Designing a minibinder against C-factor

The target was C-factor from Amniota: MSASLEEVTAEIMLTIYKTNTVAQLMVTKAFLPLLRKAAQLGTGMGCHRAAIINMSSLSASMQLVQENEMFLQVYPYRIAKTALNMITRCLAADLKAEGILCISLHPGWIQTDMGGDLAPLQIQDAIPGILSLLANLSEKDNGLFLDGHGEMLPC

The starting minibinder had 90 residues: GVEEEIDEKLEELEEAESFEELVEVAQETADIAEENGYVEFFSMMIALRPSVANAAASSSGDDPEEFEMFKLLLIAVVEPFRRSWRRRNR

Predicted structure:
Amino acid sequence: MSASLEEVTAEIMLTIYKTNTVAQLMVTKAFLPLLRKAAQLGTGMGCHRAAIINMSSLSASMQLVQENEMFLQVYPYRIAKTALNMITRCLAADLKAEGILCISLHPGWIQTDMGGDLAPLQIQDAIPGILSLLANLSEKDNGLFLDGHGEMLPC
Amino acid sequence: GVEEEIDEKLEELEEAESFEELVEVAQETADIAEENGYVEFFSMMIALRPSVANAAASSSGDDPEEFEMFKLLLIAVVEPFRRSWRRRNR
Repeated sequence: MSASLEEVTAEIMLTIYKTNTVAQLMVTKAFLPLLRKAAQLGTGMGCHRAAIINMSSLSASMQLVQENEMFLQVYPYRIAKTALNMITRCLAADLKAEGILCISLHPGWIQTDMGGDLAPLQIQDAIPGILSLLANLSEKDNGLFLDGHGEMLPC
Repeated sequence: GVEEEIDEKLEELEEAESFEELVEVAQETADIAEENGYVEFFSMMIALRPSVANAAASSSGDDPEEFEMFKLLLIAVVEPFRRSWRRRNR
């Protein structure tokens, strides 16, 4: 269900922010000792060494919201994912010297709550591309907002 | 043996019904890889675990599309590890 301007409440905003933004950072912090252990075992920058992949969304793009009138206005989700992209930038800066890569990823499937049968096929078709992207991540990608094909998305 | 443990993890991933199960299996598979010197596979499993755990924490109402994506990604990472193990340790 969308949370349009008319429907959004402070409670909905806080609930979605807590689960989609705050929780992702807290879980990342919980895994940080393991990420650092992996980073000590490798060299360079990439998933072969240590990486944080924050699952974001195309709907997090402030530029595309402004340019694409077909996007539904979903205040809690968009804002939570935009904040997650900022977390990616902060982590990327803070952890770069340790060799830990951080990106935001839009995996490329369309969320459907209308009983669409395309979602399973889109997910299955996206997996090889996402794996190729992860295998090829490097320092140049650190802090970026990428789609499932490795193309940079506008913030 | 190790090959049998990896096969078991693939079955556990296929049968998983919750994000918490995916996180547990991912951790167990990463431990097997670390213990047996597969640093690159271990690092890839570590990269995926925060994303799976984040999905579990954020999906109080569950998102079956996101669950399926993470399940397939984990399987796709574990299968090459099994093939590499077989070649290295015949």

All structures and binding effects below were predicted by a model, and experiments might show something different.

Trial 1 made the replacement S51A in helix 3 of the binder. The starting design could not be placed reliably on the target, so the serine's partners were unknown. The predicted effect was strongly positive, and this design became the running best. The new alanine only grazed target I53, too little to explain the gain. Its preference for helices may have helped a marginal design settle.

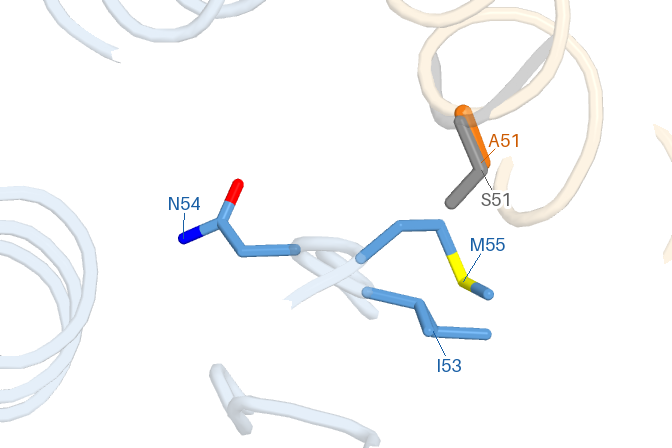
Binder S51A near target I53, N54 and M55, with the old side chain gray, the new one orange and target residues blue. Throughout, dashed lines are the polar contacts of just the one model drawn; the discussion ignores those that don't recur across predictions.

Trial 2 tested E34R+L72Q. Binder E34, in helix 2, formed a salt bridge with target K37, while L72, in helix 4, lay against target Q124 and I127. The modelled interface deteriorated sharply, and the pair was dropped. Arginine put a positive charge beside K37, glutamine kept only I127, and binder E65 lost its hydrogen bond to target W109. Charge repulsion and poorer hydrophobic packing could both have contributed.

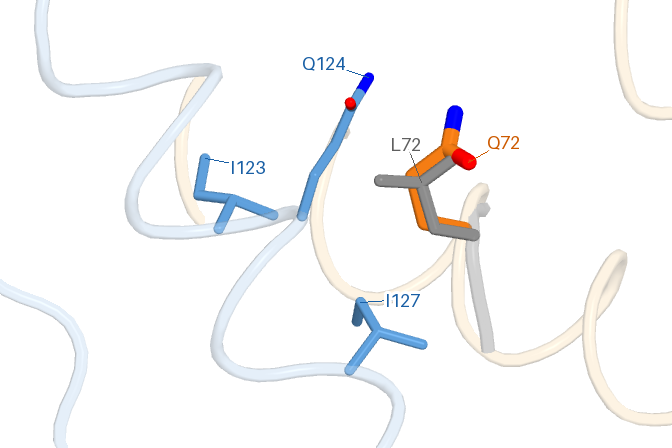
Binder L72Q with target I123, Q124 and I127.

Trial 3 changed helix 3 with M44S+I46V+L48F. Binder M44 shared a backbone hydrogen bond with target C47 and rested against C47 and L134. I46 touched target L34 and L35, and L48 just reached L134. The set was predicted to destabilize the complex greatly and was discarded. No dependable binding arrangement remained, perhaps because two hydrophobic side chains had been shortened, although the added phenylalanine could also have mattered.

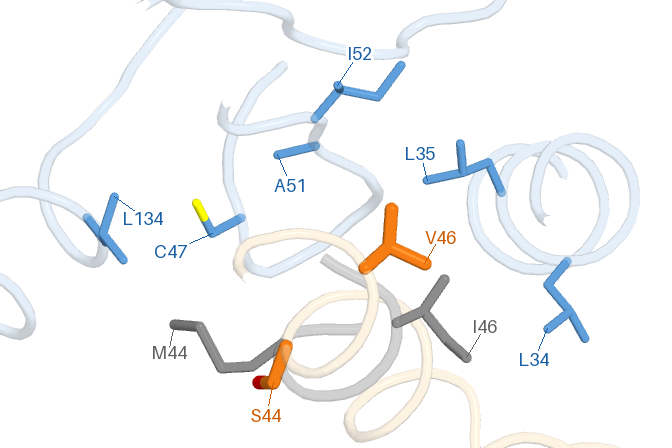
Binder M44S+I46V with target L34, L35, C47 and L134.

Trial 4 introduced F42Y+M69F. Binder F42, in helix 3, contacted target A38 and L41, and M69, in helix 4, contacted target M55 and W109. The modelled interface improved greatly, and both replacements joined the running best. Y42 retained A38, while F69 kept methionine's partners and added target P107, I123, I127 and I130. An aromatic ring filling this hydrophobic pocket plausibly outweighed contacts lost by binder E65 and L73, but neither replacement was tested alone.

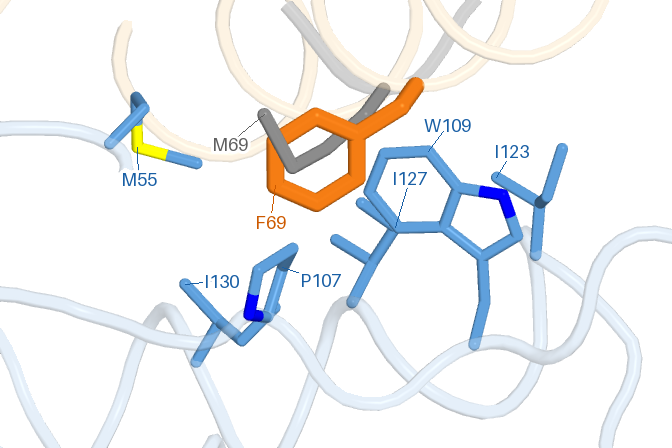
Binder M69F among target M55, P107, W109, I123, I127 and I130.

Trial 5 restored the binder's original serine with A51S, where alanine lightly touched target I53 and M55. The predicted effect was neutral, so alanine stayed. Serine formed a hydrogen bond to the backbone of I53. With Y42 and F69 present, the design apparently no longer depended on alanine here.

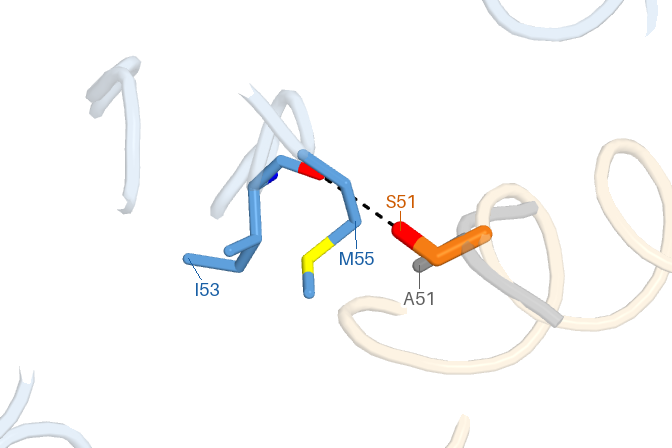
Binder A51S beside target I53 and M55.

Trial 6 combined A47R+D63E. Binder A47, in helix 3, sat against target A51, whereas the loop residue D63 had no consistent partner. The pair was expected to hurt binding badly and was rejected. The binder could no longer be positioned with confidence. The likelier cause was arginine, a long, charged side chain in a space that had held a methyl group.

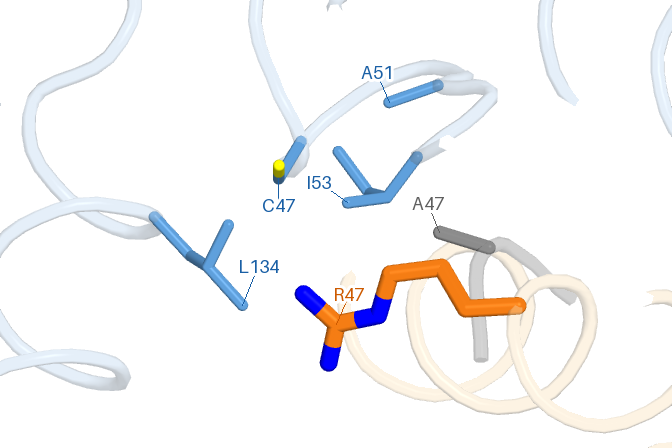
Binder A47R with target C47, A51, I53 and L134.

Trial 7 made S43M in helix 3, where the binder's serine nestled against target H48 and R49 and hydrogen-bonded to their backbone. The predicted effect was strongly negative, and serine was kept. Methionine additionally reached target A38 and L41 but lost the hydrogen bonds, and binder V39 and E40 lost contacts. Its bulk probably pushed the helix away from this target loop.

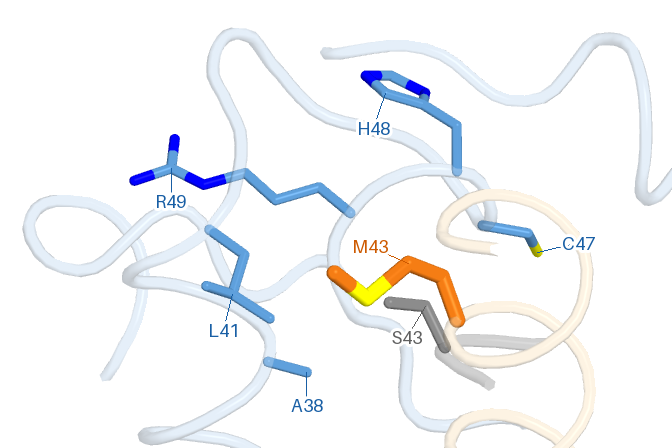
Binder S43M with target A38, L41, H48 and R49.

Trial 8 placed S59D in a binder loop, at a serine with no lasting target contact. Predicted binding hardly changed, and the running best stood. Aspartate touched target T19, a contact perhaps too peripheral to matter.

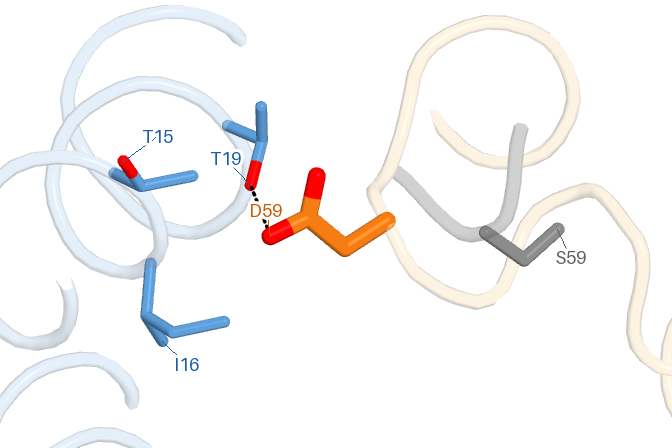
Binder S59D near target T15, I16 and T19.

Trial 9 tested V39T+M44L in helix 3. Binder V39 leaned on target L41, and M44 on target C47 and L134. The modelled interface was about as good as before, and neither replacement was adopted. Both new residues kept those contacts, including the backbone bond to C47, suggesting that similarly sized side chains were tolerated.

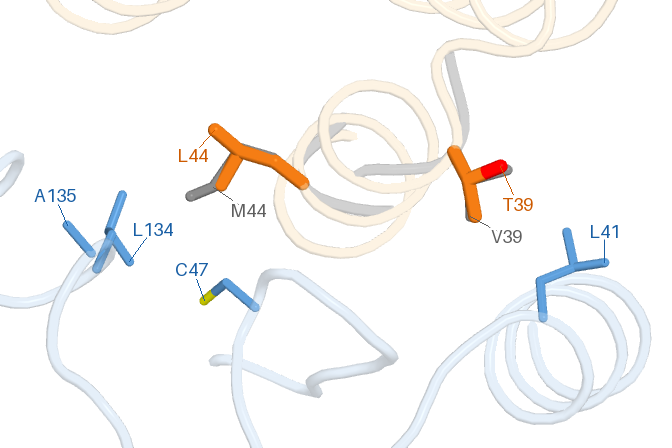
Binder V39T+M44L with target L41, C47 and L134.

Trial 10 made S43G+S59D+S60M. Binder S43 bonded to the backbone of target H48 and R49, while loop residues S59 and S60 had no regular partners. The set was expected neither to help nor to hurt and was left out. Glycine only brushed target C47, H48 and R49, D59 met T19, and M60 skimmed Q111. Smallness may have mattered more than hydrogen bonding at position 43, unless the loop replacements offset a loss.

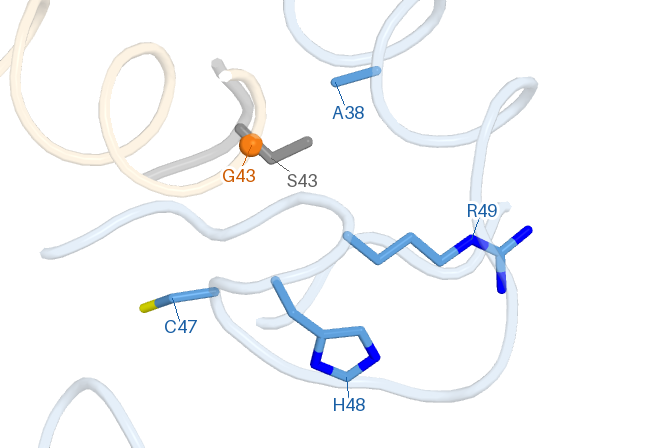
Binder S43G beside target C47, H48 and R49.

Trial 11 combined A51S+N54Q+E66W. In the binder's helix 3, A51 grazed target I53 and M55, and N54 rested on target Q24 and V27. In helix 4, E66 just reached target W109. The predicted effect was negative, so the set was dropped. Yet S51 bonded to the I53 backbone, Q54 hydrogen-bonded to target Q24, T28 and N54, and W66 covered target M55, P107, W109 and I110. These richer contacts did not explain the decline.

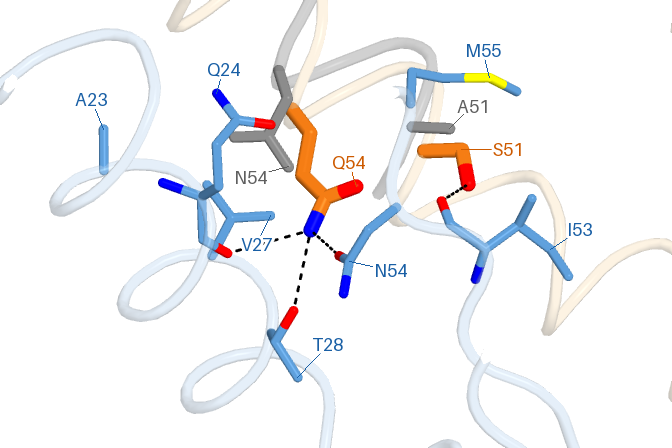
Binder A51S+N54Q with target Q24, V27, T28, I53 and N54.

Trial 12 altered helix 4 with F69Y+A76T. Binder F69 occupied the pocket around target W109 and I127, and A76 lightly touched target I127 and L131. The pair was predicted to destabilize the complex severely and was not kept. The model found no reliable placement for it. Burying a tyrosine hydroxyl among hydrophobic residues may have been costly, and the branched threonine may have disturbed the helix.

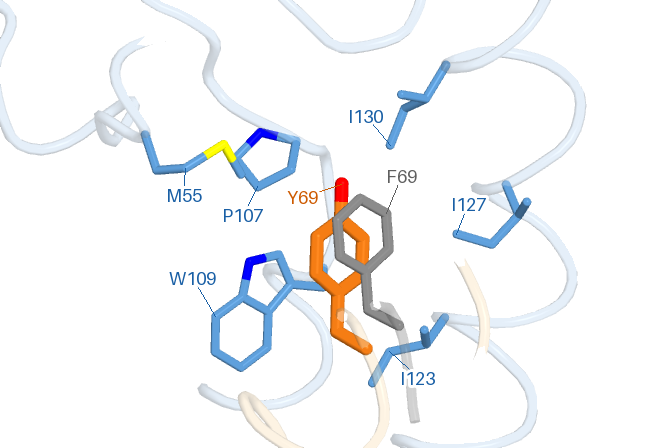
Binder F69Y among target M55, P107, W109, I123, I127 and I130.

Trial 13 tested E40T+L72I. Binder E40, in helix 3, lay against target H48, and L72 against target Q24's distant counterpart Q124 and against I127. The modelled interface deteriorated, leaving the running best unchanged. Both replacements kept their partners, so the contacts offered no clear cause. Threonine and isoleucine branch close to the backbone, which may have suited these helices less well.

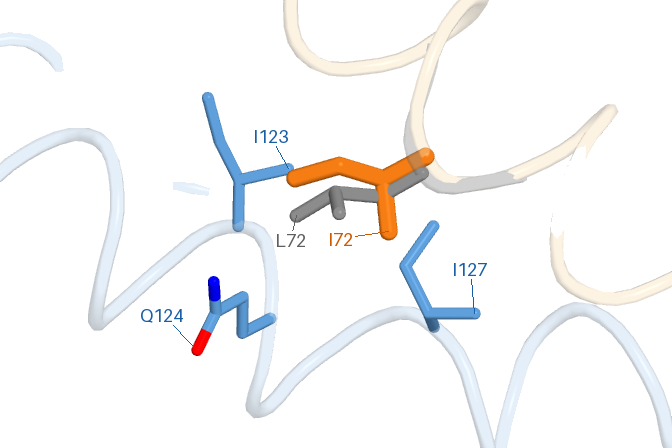
Binder L72I near target I123, Q124 and I127.

Trial 14 introduced R49V+V77H. Binder R49, in helix 3, touched target F31, and V77, in helix 4, had marginal contact with target L131. Predicted stability stayed about level, and the pair was set aside. Valine kept F31, and histidine reached target C47 and L134, while binder M44 lost its C47 backbone bond and its L134 contact. Gains and losses may have cancelled.

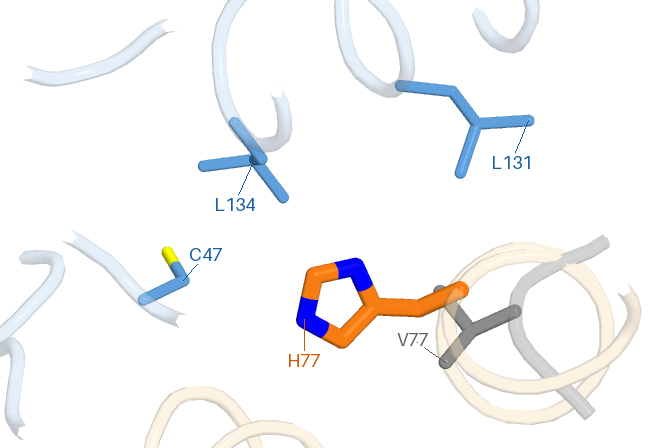
Binder V77H with target C47, L131 and L134.

Trial 15 made Q27E+N54Q+S60M. Binder Q27, in helix 2, and S60 lacked persistent contacts, while binder N54 lay on target Q24 and V27. No real change in binding was expected, and nothing was carried forward. E27 remained unengaged, M60 touched target T19, and Q54 again bonded to target Q24, T28 and N54. Such hydrogen bonds may only have repaid the cost of displacing water.

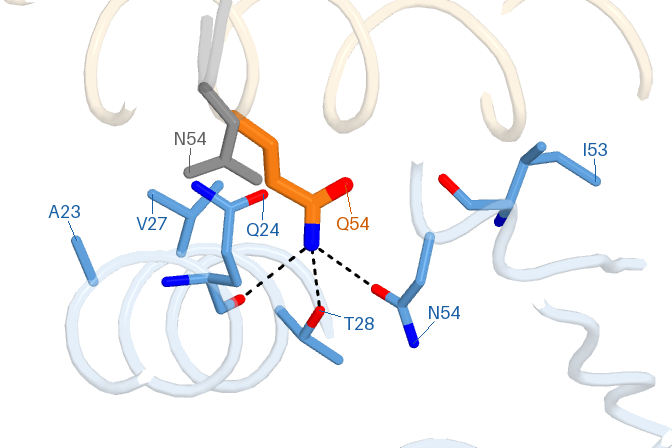
Binder N54Q with target Q24, V27, T28 and N54.

Trial 16 enlarged two binder residues with M44W+A76I. M44 held target C47 and L134, and A76 brushed target I127 and L131. The predicted effect was large and negative, and both were rejected. Tryptophan added target L131 and A135 but lost the backbone bond to C47, while isoleucine pressed on L131. Binder F69 lost target M55 and P107, suggesting that the extra bulk had shifted the binder.

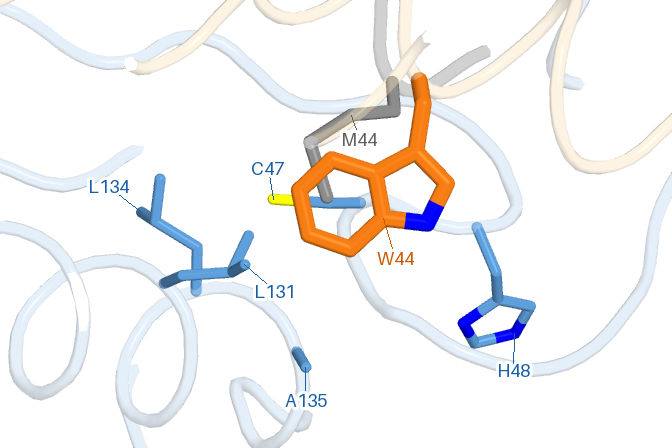
Binder M44W with target C47, L131, L134 and A135.

Trial 17 tested E66W alone, at the binder glutamate that skimmed target W109. The modelled interface neither improved nor deteriorated appreciably, so glutamate stayed. Tryptophan again spread over target M55, P107, W109 and I110, but that packing was apparently not enough by itself.

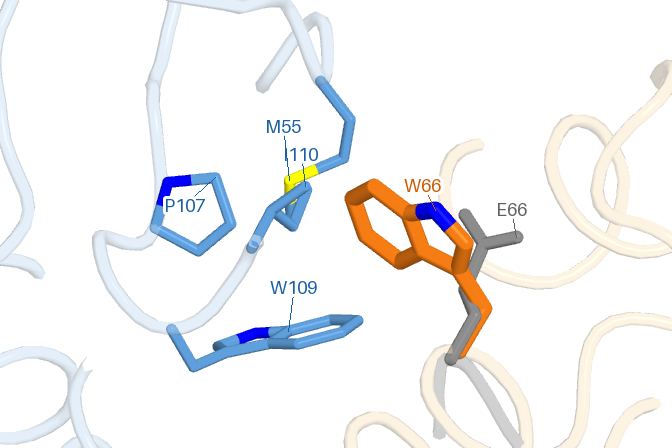
Binder E66W with target M55, P107, W109 and I110.

Trial 18 combined P50I+S60M+E66W. Binder P50, in helix 3, touched target F31, S60 had no settled partner, and E66 grazed target W109. The set was predicted to stabilize the complex and became the running best. I50 contacted target F31 and L35, M60 reached target M55, and W66 covered the patch around W109. Binder N54 gained hydrogen bonds to target Q24 and T28, although binder I46 lost L35. Removing proline may have regularized the helix and let the other replacements contribute, but P50I was never tested alone.

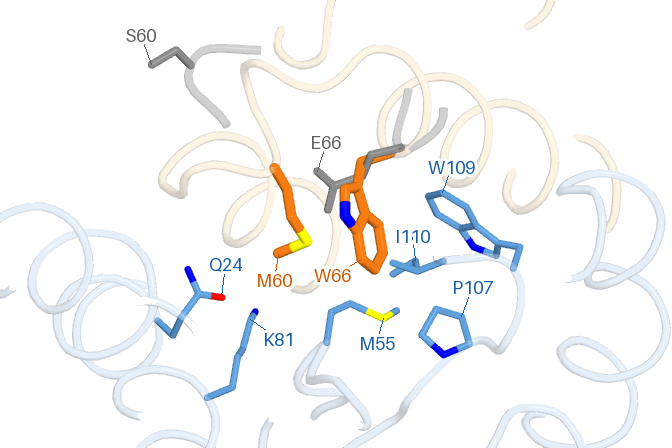
Binder S60M+E66W with target M55, P107, W109 and I110.

The best design overall carried F42Y+P50I+S51A+S60M+E66W+M69F and was predicted to bind far better than the start, through a confidently modelled interface: GVEEEIDEKLEELEEAESFEELVEVAQETADIAEENGYVEFYSMMIALRIAVANAAASSMGDDPEWFEFFKLLLIAVVEPFRRSWRRRNR

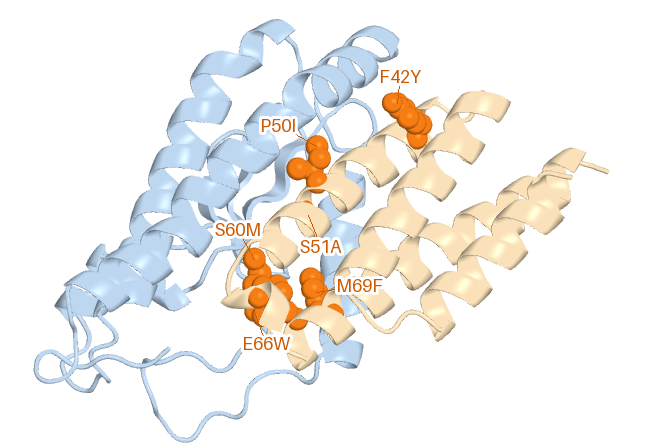
The final complex, with the target pale blue, the binder pale orange and side chains that differ from the start as orange spheres.

The predictions favored an interface carried by binder helices 3 and 4. Helix 4 did best with phenylalanine at 69 in the pocket formed by target P107, W109, I123, I127 and I130, flanked by leucines at 72 and 73. Isoleucine at 50, methionine at 60 and tryptophan at 66 were favored as a group, covering target F31, L35, M55 and W109. Helix 3 suited small residues at 43 and 47, methionine or leucine at 44 with its backbone bond to target C47, and hydrophobic packing at 46. In helix 2, glutamate at 34 complemented target K37.

The predictions disfavored bulk at binder position 43. Less certainly, because the replacements came in combinations, they also argued against bulk at 44, 47 or 76, shortening 44 and 46, polar groups at 69 or 72, branching near the backbone at 40 and 72, and a positive charge facing target K37. Extra contacts alone were no guarantee of better predicted binding.